# Nanobody mutants against a ribonuclease P protein

The target is the ribonuclease P protein component from Actinomycetes: MLPTENRLRRREDFATAVRRGRRAGRPLLVVHLRSGDTDPHVTGETVPPPRAGFVVSKAVGGAVVRTAVKRRLRHLVRDRLAQLPPGSLVVVRALPGAGDADHAQLARDLDAALQRLLGGGAR

The starting nanobody, numbered sequentially along its chain: QLQLVESGGGLVQAGGSLRLSCTASGSAWRMGWFRQGPGKEREFVAVIIVDGGRTYYVDSVKGRFTISRDNAKNTLYLQMNSLKSEDTAVYYCAASPEYAGPDSEYWGKGTRVTVSS

Predicted starting complex, target first:
Amino acid sequence: MLPTENRLRRREDFATAVRRGRRAGRPLLVVHLRSGDTDPHVTGETVPPPRAGFVVSKAVGGAVVRTAVKRRLRHLVRDRLAQLPPGSLVVVRALPGAGDADHAQLARDLDAALQRLLGGGAR
Amino acid sequence: QLQLVESGGGLVQAGGSLRLSCTASGSAWRMGWFRQGPGKEREFVAVIIVDGGRTYYVDSVKGRFTISRDNAKNTLYLQMNSLKSEDTAVYYCAASPEYAGPDSEYWGKGTRVTVSS
């Protein structure tokens, strides 16, 4: 289960991550990463922890399947929170095929996407 | 926008082989095969990432099916070996176009594969 402070809740924040973030696509999922606004010289504000949100494409399956996939993705991201930059917004979107995937394959896809987004910051 | 045309379906004896093709009208970053058997929900078969060729297969086809792509022809293949009656289905090509979007999956009309015993 994802800690409360690490949950992305606002629709605007989902949209920001998807529209203004960087994207990495893998066989079973897409990760959107928006770096936080850590530049504002607001000395009285702390940088929030990273926040993650989850979207499961309707093509993945029925409601029971989609709920299970979303829960698995939350678990996987929870174990990887230390990698995420402070102030960042992360959206993980499950793609068709994710409902049939084993846990290890979802983990490999998530790790590969994060590596690309966090390690590929050069222009 | 993206049009997908499958071909290569047909009747084949159990233990036999068949190769499906899918030609896409435009660029995609991800392509795959799904199937729907009689009275069943559509199920995932295999997917390939166009750049780098990373693949993933459902367990029931591992070692028997191979997904591949001819980048020059923008064509996706599914080589199906050691076919079983359980593989009887309409096979659908799916693709994610280069532009991003949450529901940007495109589907072909399907090609029928029948495996007789």
């Amino acid at each position: 289960m994802l800690p409360t402070e690490n949950r992305l809740r606002r629709r605007e924040d989902f949209a920001t991550a998807v529209r203004r973030g960087r994207r990495a696509g893998r066989p079973l999922l897409v990760v959107h990463l928006r770096s936080g606004d850590t530049d504002p010289h607001v000395t009285g504000e702390t940088v929030p922890p990273p926040r993650a949100g989850f979207v499961v494409s309707k093509a993945v399956g029925g409601a029971v399947v989609r709920t299970a996939v979303k829960r698995r993705l939350r678990h996987l991201v929870r174990d990887r929170l230390a990698q995420l930059p402070p102030g960042s917004l992360v959206v993980v979107r499950a793609l068709p095929g994710a409902g049939d995937a084993d846990h290890a394959q979802l983990a490999r896809d998530l790790d590969a996407a994060l590596q690309r987004l966090l390690g590929g910051g050069a222009r | 926008q993206l049009q997908l045309v499958e071909s290569g379906g047909g009747l084949v004896q159990a233990g036999g082989s068949l190769r499906l093709s899918c030609t896409a009208s435009g660029s995609a970053w991800r392509m795959g095969w799904f199937r729907q058997g009689p009275g069943k929900e559509r199920e995932f078969v295999a997917v390939i990432i166009v750049d780098g060729g990373r693949t993933y297969y459902v367990d029931s086809v591992k070692g028997r099916f191979t997904i591949s792509r001819d980048n020059a022809k923008n064509t996706l293949y599914l080589q199906m070996n050691s076919l079983k009656s359980e593989d009887t289905a309409v096979y659908y090509c799916a693709a994610s176009p280069e532009y991003a979007g949450p529901d940007s999956e495109y589907w072909g009309k399907g090609t029928r594969v029948t495996v007789s015993s």

All structures and effects here are computed predictions, with nothing measured in a laboratory.

## 1. R30→H

Problem: Binder R30 hydrogen-bonds to the backbone of target P27 and P96 and rests against L95. With the starting design as the reference, what does R30→H do?

Solution: The mutant is far less likely to bind, by the model, which finds no reliable pose. Histidine probably cannot reproduce arginine's reach and hydrogen bonding.

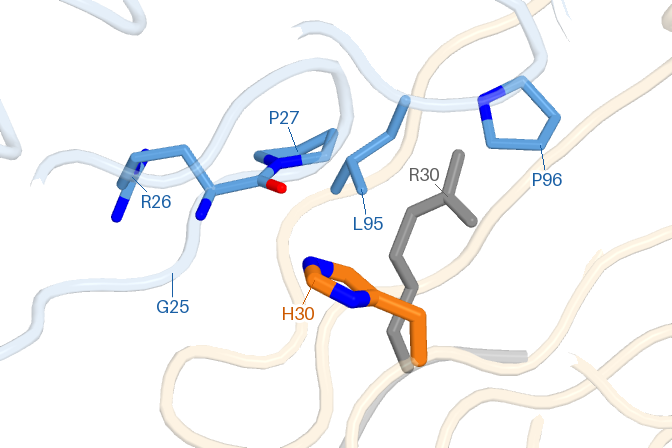
R30→H overlaid on the reference pose, with the old side chain gray, the new one orange, and target residues including P27, L95 and P96 blue. Throughout, dashed lines are the polar contacts of just the one model drawn; the text goes by what most predictions agree on, which may be fewer bonds.

## 2. R30→S and R54→I

Problem: Binder R30 bonds to the target backbone, while binder R54 touches target P27 near the similarly charged R26. What follows from R30→S with R54→I?

Solution: Predicted affinity falls sharply, and the binder's placement becomes uncertain. Serine is probably too short to keep the bonds, though the mutations cannot be judged separately.

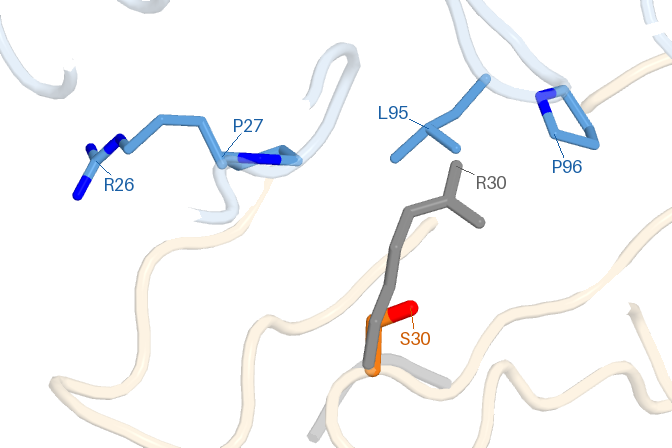
R30→S on the reference pose, beside target P27 and P96.

## 3. D103→L

Problem: Binder D103 only grazes target S57. How does D103→L fare?

Solution: It scores far below the reference, with no dependable pose. So faint a contact does not explain the loss.

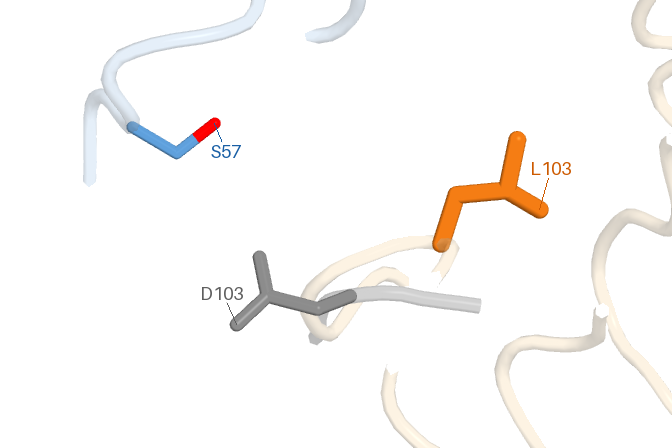
D103→L beside target S57.

## 4. R30→Y and Y56→P

Problem: Binder R30 holds the target backbone, and binder Y56 lies against target P27, L28, A101 and Q105. What happens with R30→Y and Y56→P?

Solution: The predicted effect is clearly negative. No trustworthy complex emerges; tyrosine may lose arginine's bonds, and proline may distort the binder's backbone.

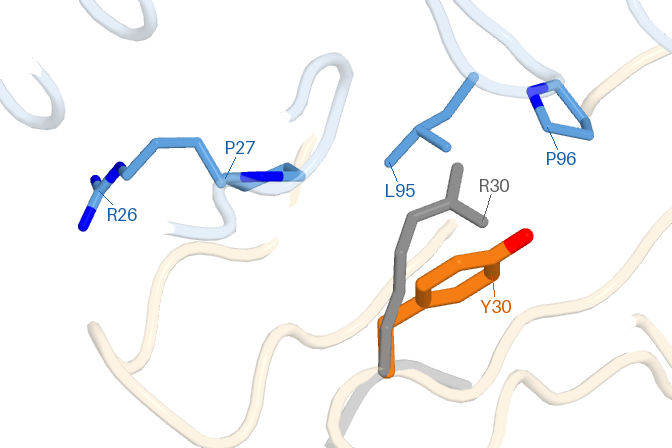
R30→Y superimposed on the reference near target P27, L95 and P96.

## 5. A100→L

Problem: Binder A100 sits against target R23. What does the larger side chain of A100→L bring?

Solution: The mutation is predicted to diminish binding greatly. The pose is unresolved, so crowding near target R23 is only a possible cause.

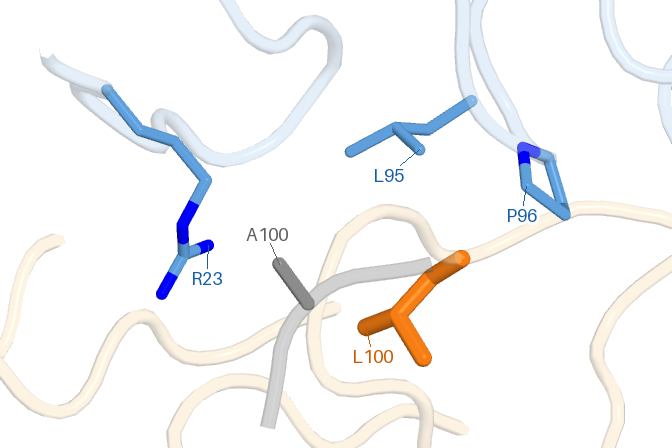
A100→L on the reference pose, with target R23, L95 and P96.

## 6. I49→M and Y56→V

Problem: Binder I49 touches target R26 and P27, while binder Y56 meets target P27, L28, A101 and Q105. How do I49→M and Y56→V perform together?

Solution: Predicted affinity rises, and this mutant becomes the reference. M49 keeps the same partners, V56 keeps all but A101, and binder R30 now also presses against target P27. Flexible methionine, compact valine or both may let the binder settle more closely around that proline.

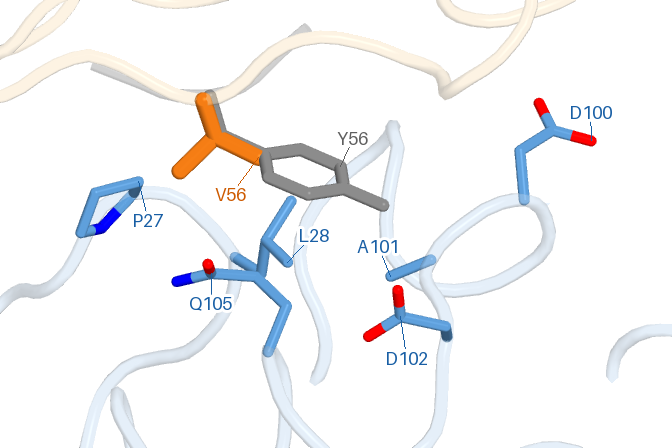
Y56→V among target P27, L28, A101 and Q105.

## 7. M49→Y

Problem: Binder M49 lies along target R26 and P27. What is the effect of M49→Y?

Solution: The mutant scores far below the reference and cannot be placed with confidence. A rigid ring may not fit where isoleucine and methionine do.

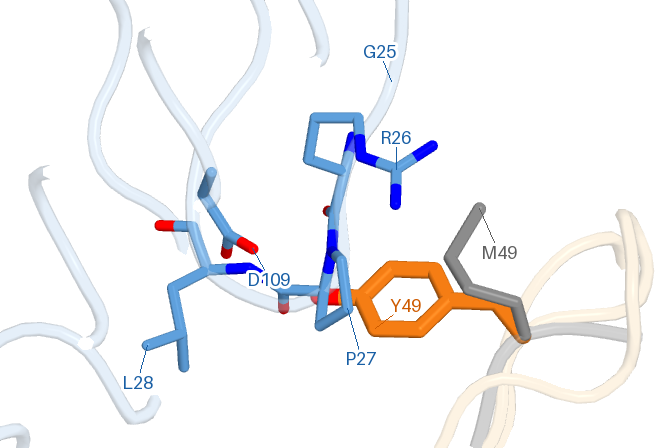
M49→Y overlaid on the reference beside target G25, R26 and P27.

## 8. R30→T

Problem: Binder R30 now contacts target P27 and L95 while bonding to the P27 and P96 backbone. What does R30→T do in this setting?

Solution: The predicted effect is strongly negative, and the pose is uncertain. Threonine can donate a hydrogen bond, but probably cannot reach far enough.

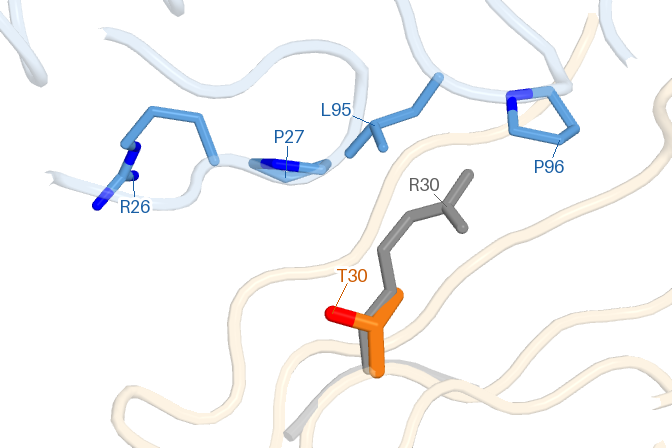
R30→T on the reference pose, near target P27 and P96.

## 9. R30→W

Problem: Binder R30 combines backbone bonding with packing against target P27 and L95. How does the large ring system of R30→W compare?

Solution: By the model, binding is much less likely, with no convincing arrangement. Bulk apparently cannot replace the geometry of arginine's slender chain and hydrogen-bonding tip.

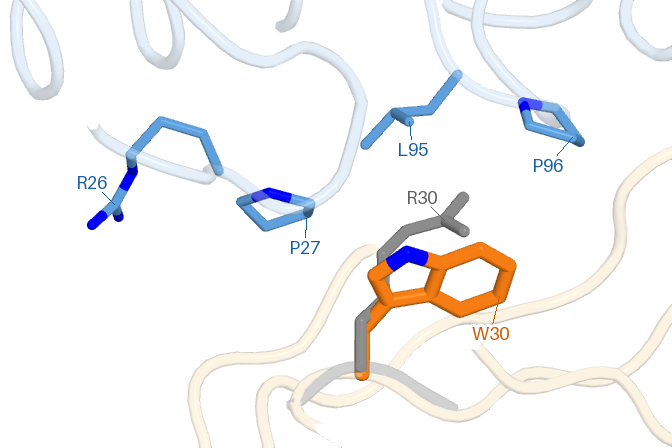
R30→W superimposed on the reference, with target P27, L95 and P96.

## 10. R30→N and G101→Y

Problem: Binder R30 links target P27 and P96, whereas binder G101 has no consistent target partner. What comes of R30→N with G101→Y?

Solution: Predicted affinity falls steeply, and no pose is secure. Asparagine's short reach could be responsible, as could the loss of glycine's flexibility in the binder loop.

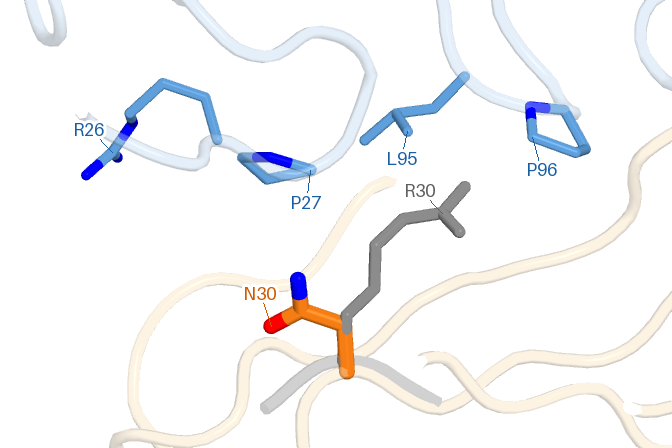
R30→N on the reference pose, alongside target P27 and P96.

## 11. R30→L and D103→Y

Problem: In the current reference, binder D103 forms a salt bridge with target R93, and binder R30 retains its backbone bonds. What about R30→L with D103→Y?

Solution: This pair scores far below the reference, without a reliable complex. Leucine's side chain cannot hydrogen-bond and tyrosine lacks the negative charge, so either may contribute.

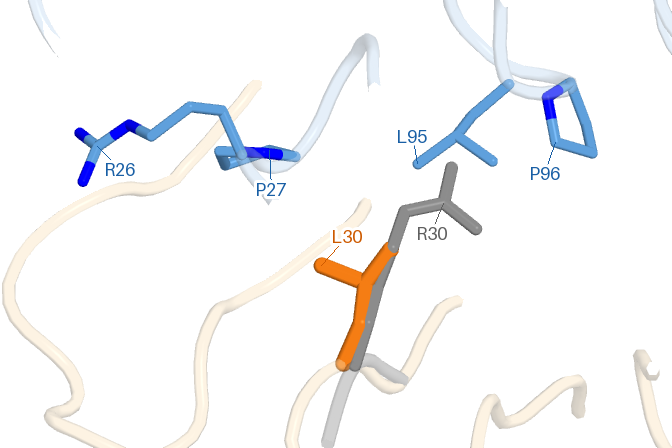
R30→L with target P27, L95 and P96.

## 12. R30→Q and D103→E

Problem: Binder R30 bonds to target P27 and P96, and binder D103 pairs with target R93. R30→Q stays polar and D103→E stays acidic, so what is the result?

Solution: Together they are predicted to diminish binding severely. The binding mode is unclear, but similar chemistry may be insufficient when side-chain length and shape change.

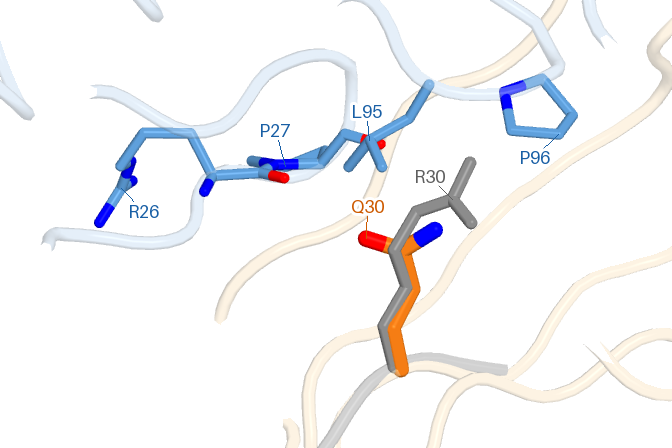
R30→Q overlaid on the reference near target P27 and P96.

## 13. R54→A

Problem: Binder R54 sits close to target R26, another positive side chain. What does R54→A change?

Solution: The mutation is predicted to boost binding greatly, and it joins M49 and V56 in the new reference. A54 only brushes target R26 and P27, while binder Y99 gains contacts with target R23, G25 and V30. Relief of charge repulsion probably lets the binder seat better against these strand residues.

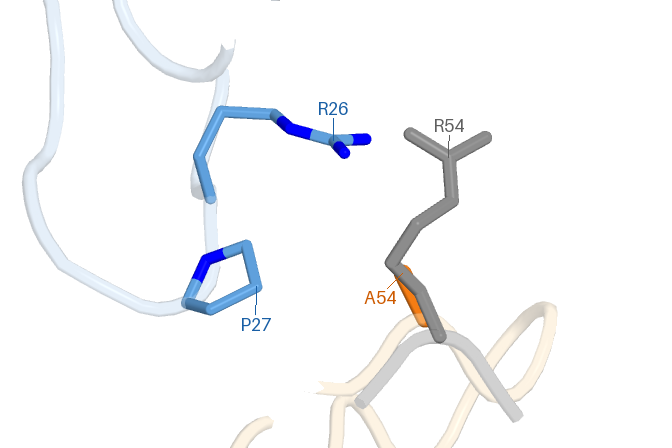
R54→A beside target R26 and P27.

## 14. R30→N and Y99→R

Problem: Binder Y99 rests on target R23, G25 and V30, and binder R30 still bonds to the target backbone. Where do R30→N and Y99→R lead?

Solution: The predicted effect is large and negative, leaving the pose in doubt. Besides the likely loss of backbone bonds, the new arginine may repel target R23.

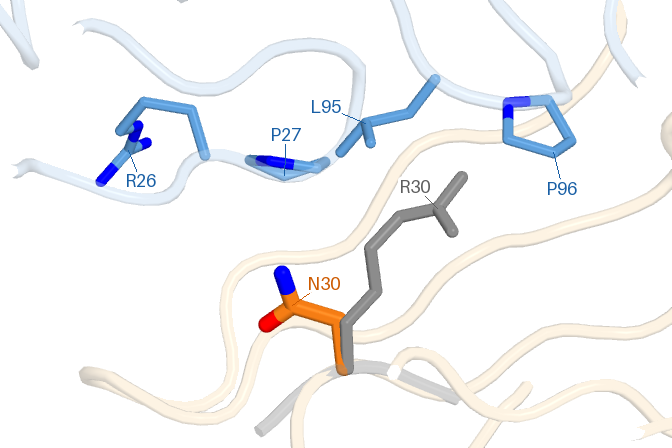
R30→N on the reference pose, with target P27, L95 and P96.

## 15. V47→M and E105→W

Problem: Binder V47 touches target P27, and binder E105 touches target P96. What happens when V47→M and E105→W enlarge both?

Solution: The model rates this mutant far less likely to bind and cannot position it reliably. Either side chain might crowd its neighbouring proline, or glutamate's charge might matter.

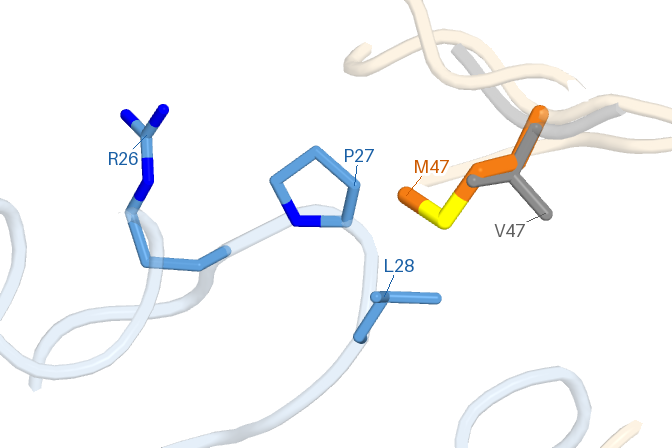
V47→M superimposed on the reference near target R26, P27 and L28.

## 16. M49→T and E105→L

Problem: Binder M49 now spans target G25, R26 and P27, while binder E105 meets target P96. How does M49→T with E105→L fare?

Solution: Predicted affinity falls a long way. T49 retains only target P27, which binder A54 now also leans on. L105 still meets target P96, but binder W107 loses its contact there. Sparser packing may explain the drop, though neither mutation is tested alone.

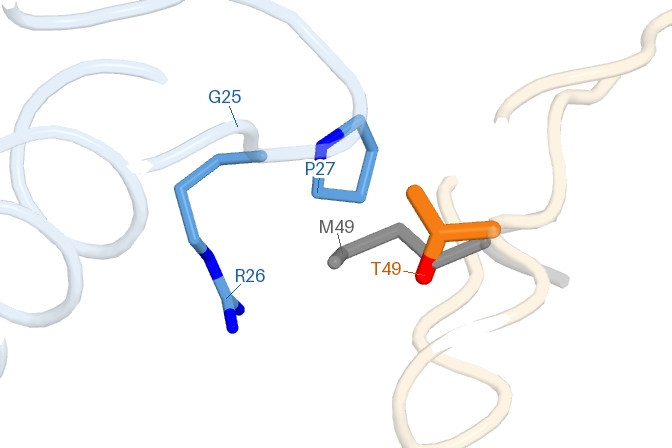
M49→T beside target G25, R26 and P27.

## What this target wants from a binder

The best design is mutant 13, carrying I49→M, R54→A and Y56→V: QLQLVESGGGLVQAGGSLRLSCTASGSAWRMGWFRQGPGKEREFVAVIMVDGGATVYVDSVKGRFTISRDNAKNTLYLQMNSLKSEDTAVYYCAASPEYAGPDSEYWGKGTRVTVSS

It scores far above the start, and its interface is predicted with confidence.

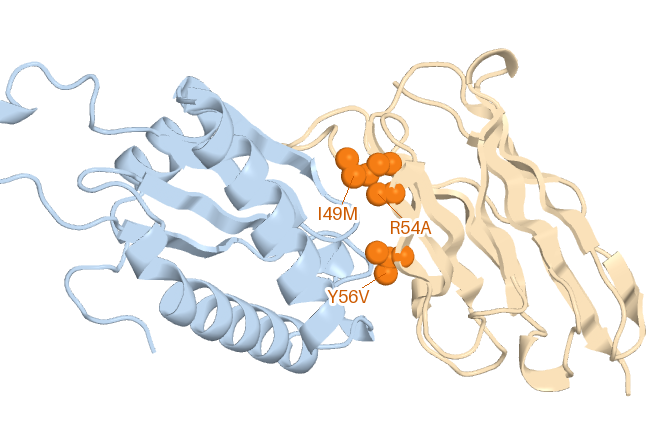
The whole final complex, with the target pale blue, the binder pale orange and the side chains that differ from the start as orange spheres.

Above all, the predictions favor arginine at binder position 30, reaching the backbone of target P27 and P96. Histidine, threonine and tryptophan each lower predicted affinity sharply on their own, and every double mutant lacking this arginine also scores below its reference.

Around target P27, the model prefers nonpolar side chains of moderate size: binder V47, M49 and V56, the last two supported as a pair. Near target R26, it favors small, neutral alanine over arginine at binder position 54.

Aromatic residues supply much of the remaining modelled interface. Binder W29 and Y99 cover target G25 and V30, while binder F34, F44 and W107 line the region of target P96 and G97. None is mutated alone, so their individual importance is uncertain.

The predictions argue against tyrosine at binder position 49 and leucine at 100 or 103, making A100 and D103 worth keeping. They also support retaining binder G101 and E105, although that evidence comes only from paired mutations.